Designing a minibinder against acetone carboxylase subunit gamma

The target is the gamma subunit of acetone carboxylase, or possibly one domain of it. Its binding site, built mostly of strands and loops, mixes aromatic and charged side chains.

Target sequence: MAMHVTCDHPGCNESVVYKVAAVWRDTRFRELKNYGFSCRDHVGEVFRNAERRWQSWPRVEGEVVEEVGIYDYAPGHRDSQLERLWKLEESYRN

The starting design, a helical minibinder of 93 residues: SELYEALEEAQSILKNSMDELDPALLNLLSRAADRIQEYFWGEPFTAEDLSYYISRAEEEIARYEKNPSKFTAADEAVIRVLRVIAAELKKLQ

Backbone model:
Amino acid sequence: MAMHVTCDHPGCNESVVYKVAAVWRDTRFRELKNYGFSCRDHVGEVFRNAERRWQSWPRVEGEVVEEVGIYDYAPGHRDSQLERLWKLEESYRN
Amino acid sequence: SELYEALEEAQSILKNSMDELDPALLNLLSRAADRIQEYFWGEPFTAEDLSYYISRAEEEIARYEKNPSKFTAADEAVIRVLRVIAAELKKLQ
């Protein structure tokens, strides 16, 4: 197991700068469901993989999983501190 | 640690047996594993995280125990991991 967050691309050792995630919630809990982490160069790949996994995610009663997003990530930042990068997401959705 | 070993086992089950899992068990194990991985990468659990994941693990264990024959062998492996996860998360409360 890696002792620090790593880019999801196999063999990549570049610094992670993006978290790919979706808001997951039900009636009693809300979290940022992680779909992956990416360096600057691999975010398109990680985002597309995340969208496929999001599409095939088995929904259970009462849950809501919002669309996958790309968040500006830095080590030591909590999920609540991450800023969603809407324009970057749009560049990959066509 | 026991939690680290539980994480590795959860990841193995998700890699090797995902298609055989009860949907609720798959949902919970996948989310718990992701959250535990982030813990080992340095993001502490909040009290809300701990309460939630302990409660959900105990609920799924109870559901299994009421009717074990409804579940596959892969589901049973998930239940074993959830018992360890719940026990270890309680130590962090």

All structures and binding effects here are predicted by computer rather than measured. Each trial makes replacements in the parent, the best design so far, and is compared with it.

1. Binder Phe40, in helix 2, rests against target Met1, while loop residue Glu43 grazes target Arg78 and Asp79. Is binding better after Phe40→Tyr/Glu43→Gln, or not? Better, the prediction says, and this becomes the parent. Tyr40 forms a backbone-to-backbone hydrogen bond with target Met3, and Gln43 hydrogen-bonds to Asp79. Removing a negative charge beside that aspartate may help, though neither replacement is tested alone.

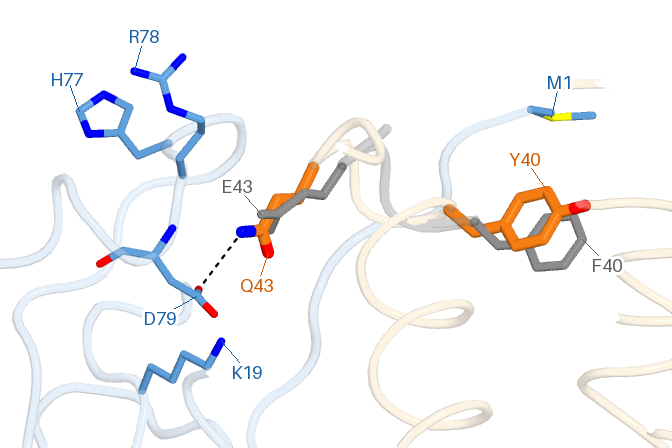
Phe40→Tyr/Glu43→Gln, with old side chains gray, new ones orange, and target residues including Met1, Arg78 and Asp79 blue. Only one of the repeated predictions is pictured each time, with dashes for its possible hydrogen bonds; some don't hold up in repeat predictions, and the text doesn't count them.

2. Binder Pro44, in a loop, makes no lasting contact with the target. Should we expect Pro44→Glu to leave binding intact, or change it? Predicted binding stays about the same, and the parent stands. The glutamate finds no partner either.

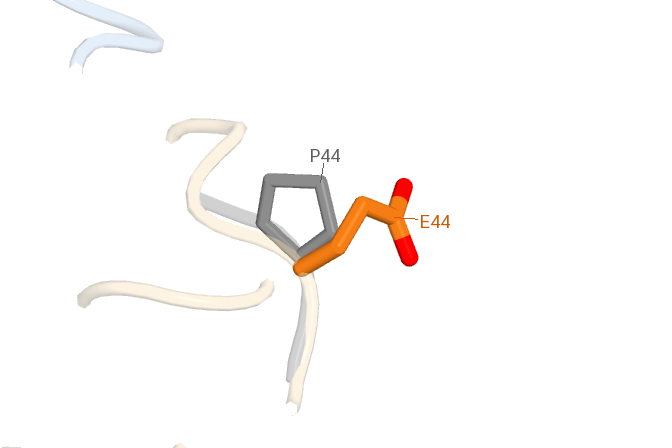
Pro44→Glu, with no target residue close enough to draw.

3. Binder Ser30 touches target Trp57; Trp41 lies against target Met3, His4, Val5 and Phe37; and Tyr52 meets target Trp24 and Phe29. Can you tell whether Ser30→Tyr/Trp41→Leu/Tyr52→Ile improves or worsens binding? It greatly worsens predicted binding. The binder cannot be placed reliably. Lost aromatic packing is plausible, but the blame cannot be divided.

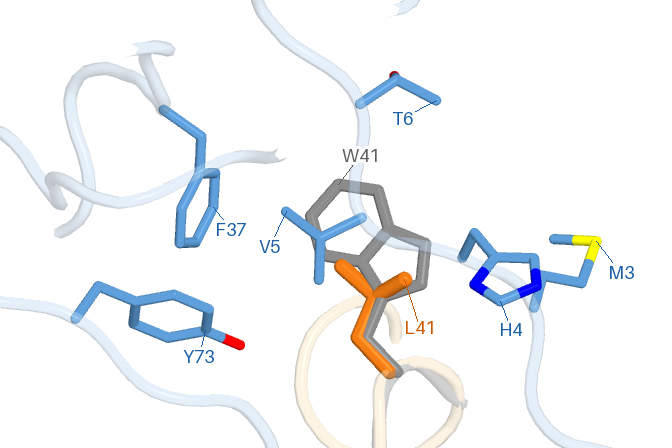
Trp41→Leu, laid onto the parent's pose, near target Met3, His4, Val5 and Phe37.

4. In helix 2, binder Arg31 leans on target Trp24 and forms a salt bridge with target Glu31, while Tyr40 and Trp41 both meet target Met3. Is Arg31→Met/Tyr40→Leu/Trp41→Ile likely to be harmful? No, it is predicted to be neutral, so the parent stays. Met31 contacts target Trp24, Glu31 and Lys33, and Leu40 and Ile41 touch Met3. Added packing around target Trp57 and Pro58 may offset the lost bridge.

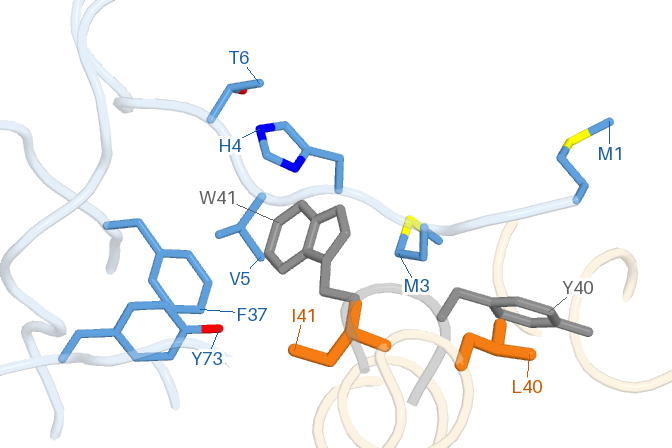
Tyr40→Leu/Trp41→Ile near target Met1, Met3, Val5 and Phe37.

5. Binder Arg35, in helix 2, has no steady partner. How would you sum up the effect of Arg35→Lys? Enhanced binding is predicted, giving a new parent. Lys35 forms salt bridges with target Glu31 and Asp79. Since the charge is unchanged, lysine's shape probably fits better between these acids.

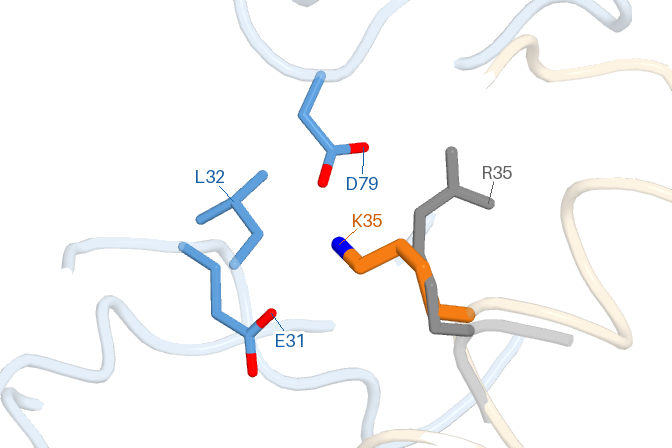
Arg35→Lys with target Glu31, Leu32 and Asp79.

6. Binder Tyr4, in helix 1, touches target Met3; Ala24 brushes target Val60; and Gln43 lies against target His77 and Arg78 while bonding to Asp79. Is binding better after Tyr4→Phe/Ala24→Met/Gln43→His, or not? No, it is predicted to be far worse. No dependable complex emerges, so contacts cannot identify the cause.

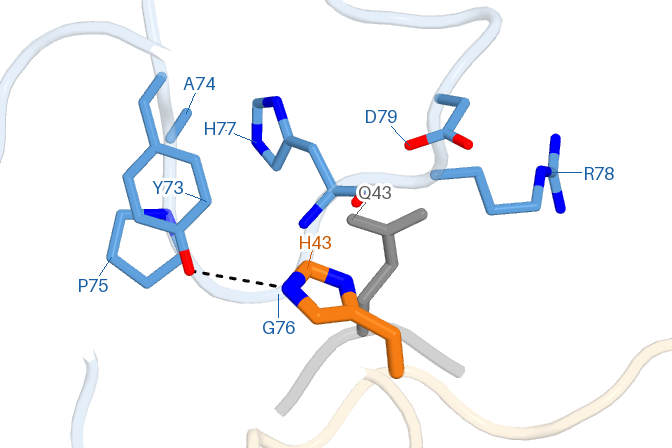
Gln43→His near target His77, Arg78 and Asp79.

7. Binder Trp41 covers target Met3, His4, Val5 and Phe37 and hydrogen-bonds to the His4 backbone. Should we expect Trp41→Gln to leave binding intact, or change it? It leaves modelled binding essentially intact, and the parent remains. Gln41 keeps Met3 and Val5, while binder Asp34 gains a salt bridge with target Lys33. The large ring appears dispensable, perhaps because other contacts compensate.

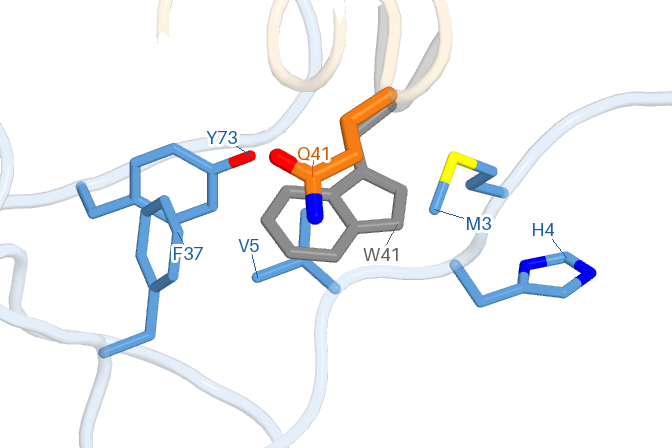
Trp41→Gln beside target Met3, His4, Val5 and Phe37.

8. Binder Tyr52, in helix 3, sits against target Phe29. Can you tell whether Tyr52→Val improves or worsens binding? It sharply worsens the prediction, leaving no trustworthy binding arrangement. Short, branched valine probably cannot reach the aromatic surface that tyrosine covers, and it also suits a helix less well.

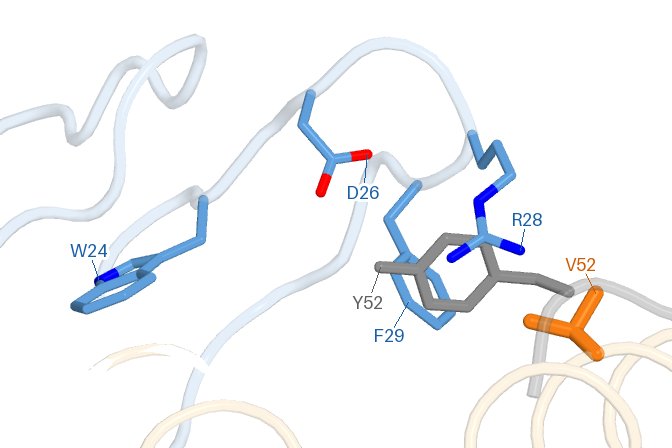
Tyr52→Val with target Trp24, Asp26, Arg28 and Phe29.

9. Binder Arg31 engages target Trp24 and Glu31, while Glu48, in helix 3, skims target Phe29. Is Arg31→Thr/Glu48→Lys likely to be harmful? Yes, severe harm is predicted, and the binder's placement becomes uncertain. Losing arginine's reach and charge could explain this, although Lys48 may contribute.

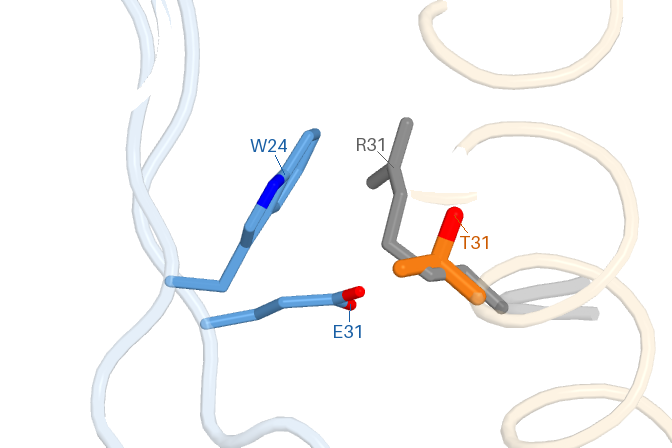
Arg31→Thr beside target Trp24 and Glu31.

10. Binder Asn27 touches target Trp57 and Val60 and hydrogen-bonds to target Glu63; Lys35 bridges target Glu31 and Asp79; and Glu59 pairs with target Arg28. What is the consequence of Asn27→Trp/Lys35→Asn/Glu59→Leu? Greatly reduced binding is predicted, with no reliable complex. Removing polar partners from two helices at once is a likely reason.

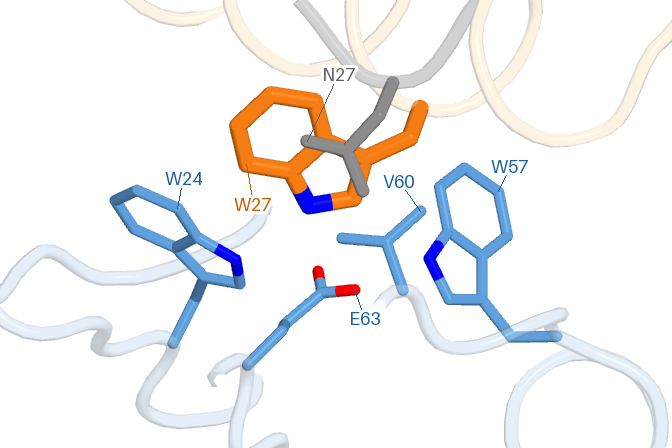
Asn27→Trp among target Trp24, Trp57, Val60 and Glu63.

11. Along helix 2, binder Ala24 grazes target Val60, Arg31 holds target Trp24 and Glu31, and Trp41 covers the patch around target Val5. Is binding better after Ala24→Met/Arg31→Met/Trp41→Met, or not? No, computed binding is much worse. Met24 adds little, Met31 packs without a salt bridge, and Met41 loses target Met3 and His4 while reaching target Tyr73. These losses may add up, but trial 4 tolerates similar ones, so the explanation is incomplete.

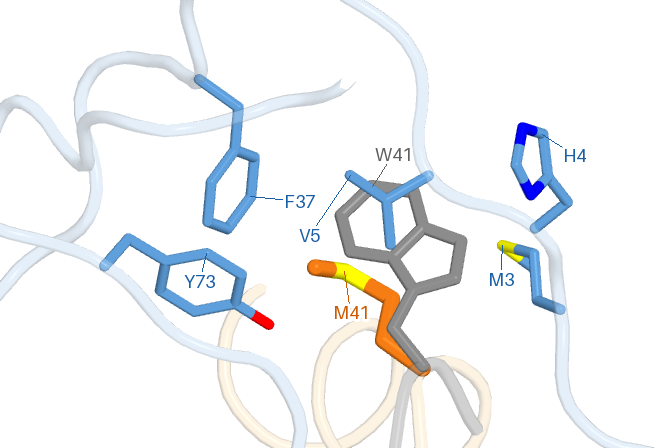
Trp41→Met near target Val5, Phe37 and Tyr73.

12. Binder Ser30 meets target Trp57, Lys35 pairs with target Glu31 and Asp79, and Tyr40 rests on target Met3. Should we expect Ser30→Glu/Lys35→Gln/Tyr40→Thr to leave binding intact, or change it? It changes predicted binding, much for the worse. Glu30 hydrogen-bonds to Trp57, but Gln35 and Thr40 hardly reach the target. The missing salt bridges are plausible contributors.

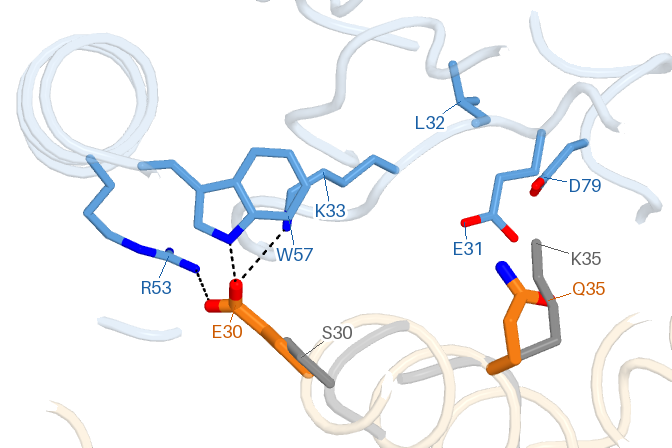
Ser30→Glu/Lys35→Gln with target Glu31, Trp57 and Asp79.

13. Binder Arg31 offers packing to target Trp24 and charge to target Glu31. Can you tell whether Arg31→Ile improves or worsens binding? It worsens modelled binding. Ile31 contacts target Trp24, Glu31 and Lys33, but this packing apparently falls short of replacing the salt bridge and contacts lost elsewhere.

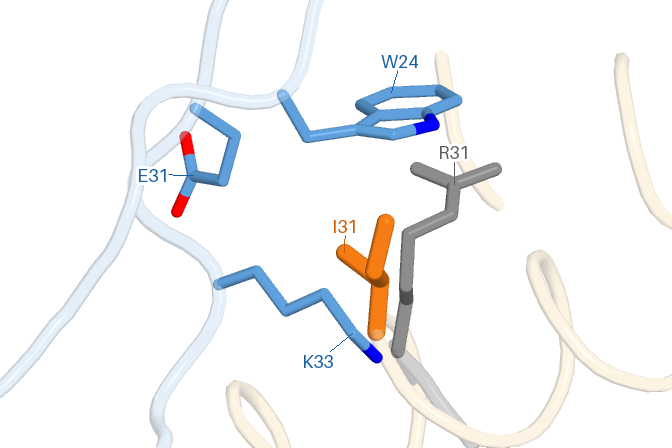
Arg31→Ile with target Trp24, Glu31 and Lys33.

14. Binder Glu59, in helix 3, forms a salt bridge with target Arg28. Is Glu59→Lys likely to be harmful? Yes, weaker binding is predicted. Lys59 has no stable contact, presumably because reversing the charge removes the attraction to arginine.

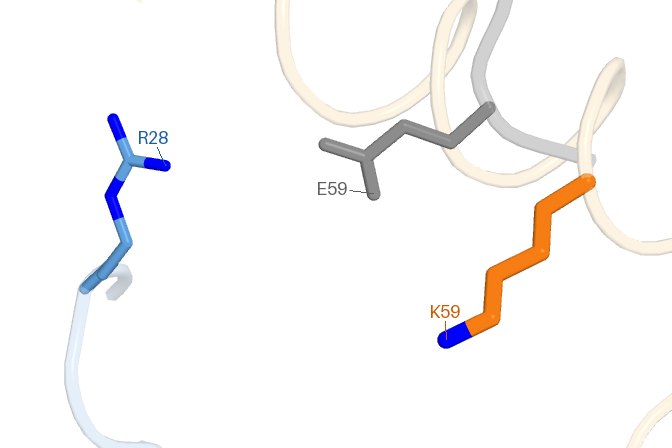
Glu59→Lys beside target Arg28.

15. Binder Asp34 touches target Asn34; Glu38 pairs with target Lys19 and meets target Phe37 near Asp79; and Arg56 sits near the like-charged target Arg28. How would you sum up Asp34→Tyr/Glu38→Pro/Arg56→Phe? Much reduced binding is predicted, with no convincing placement. Proline removes the charge facing Lys19 and probably disrupts helix 2, though its effect is not isolated.

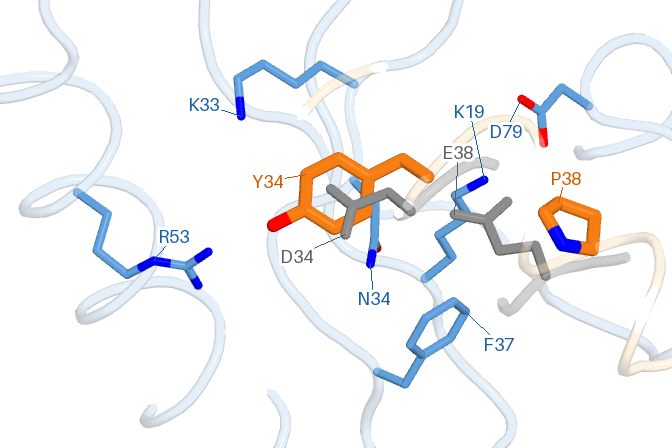
Asp34→Tyr/Glu38→Pro, laid onto the parent's pose, near target Lys19, Asn34 and Phe37.

16. Binder Met18, in helix 1, has no regular contact; Pro44 now touches target Gly76 and Arg78; and Asp49, in helix 3, lies near the like-charged target Glu31. Is binding better after Met18→Ala/Pro44→Glu/Asp49→Glu, or not? Better, by prediction, and all three carry forward. Ala18 finds no partner, Glu44 only brushes Arg78, and Glu49 stays near Glu31, which explains little. The gain may be indirect: binder Tyr52 acquires a hydrogen bond to target Asp26 and Leu26 reaches target Trp57, although other hydrogen bonds disappear.

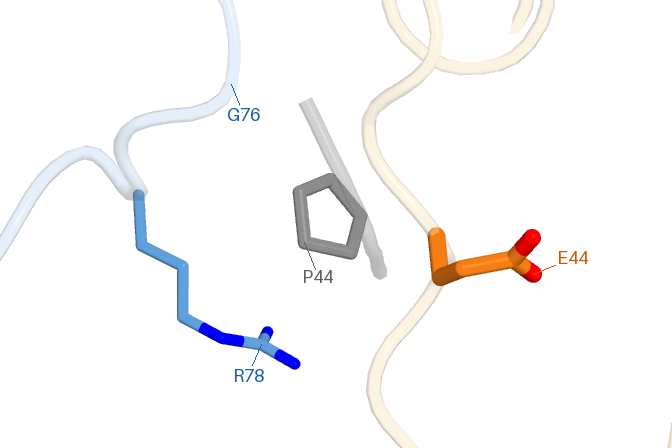
Pro44→Glu near target Gly76 and Arg78.

17. Binder Gln37 lacks a steady partner, Trp41 covers target His4, Val5 and Phe37, and Tyr52 engages target Trp24, Asp26 and Phe29. Should we expect Gln37→Tyr/Trp41→Met/Tyr52→Asn to leave binding intact, or change it? Expect a large change for the worse. Tyr37 and Met41 pack around Val5, but Asn52 keeps only Phe29. Losing the ring at 52 is the likeliest cause, given trial 8.

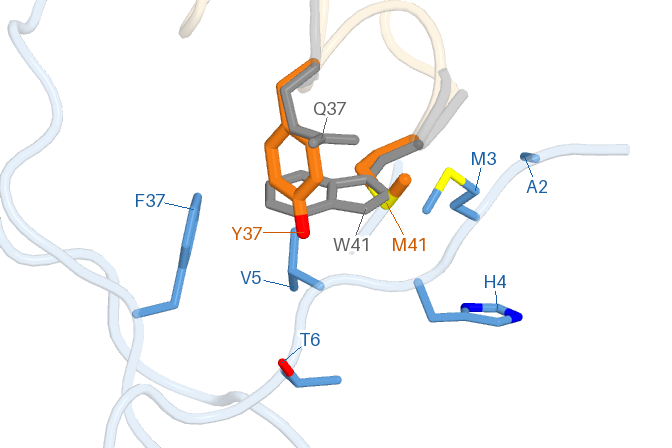
Gln37→Tyr/Trp41→Met near target Met3, His4, Val5 and Phe37.

18. Binder Arg31 still lies on target Trp24 and pairs with target Glu31. Can you tell whether Arg31→Ala improves or worsens binding? It worsens predicted binding drastically, and no reliable complex remains. Alanine probably gives up both packing and charge, whereas isoleucine retains the packing.

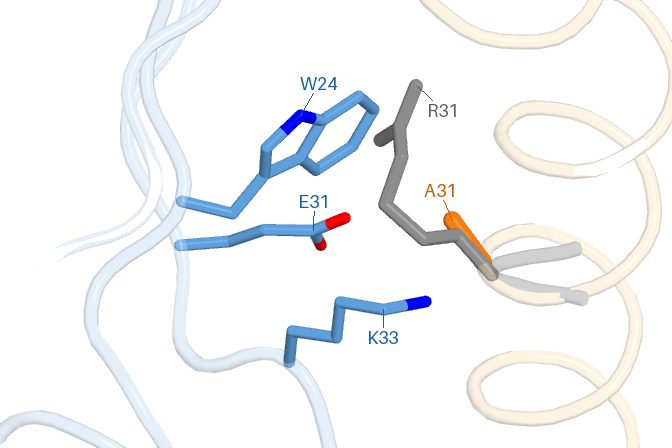
Arg31→Ala with target Trp24, Glu31 and Lys33.

The best design comes from trial 16 and carries Met18→Ala/Arg35→Lys/Phe40→Tyr/Glu43→Gln/Pro44→Glu/Asp49→Glu. It is predicted to bind far better than the start, through a confidently modelled interface.

Its sequence: SELYEALEEAQSILKNSADELDPALLNLLSRAADKIQEYYWGQEFTAEELSYYISRAEEEIARYEKNPSKFTAADEAVIRVLRVIAAELKKLQ

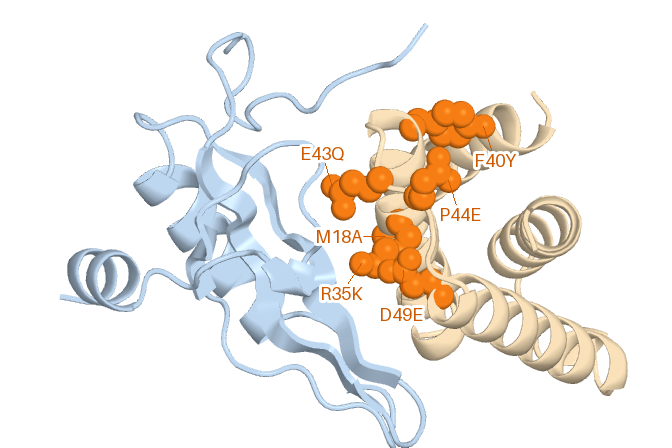
The final complex, with the target pale blue, the binder pale orange, and side chains that differ from the start as orange spheres.

What, then, does this target want? The predictions favor an interface carried by binder helices 2 and 3. They favor tyrosine at 52 against target Trp24 and Phe29, and long, positive arginine at 31 against target Trp24 and Glu31. They also favor matched charges, with lysine at 35 between target Glu31 and Asp79 and glutamate at 59 facing target Arg28. Binder Asn27, by target Trp57, and Glu38, by target Lys19, look worth keeping, though neither is tested alone. Position 41 accepts glutamine despite tryptophan's broad contacts. The predictions argue against shortening 31 or 52, reversing the charge at 59 and, less certainly, putting proline in helix 2.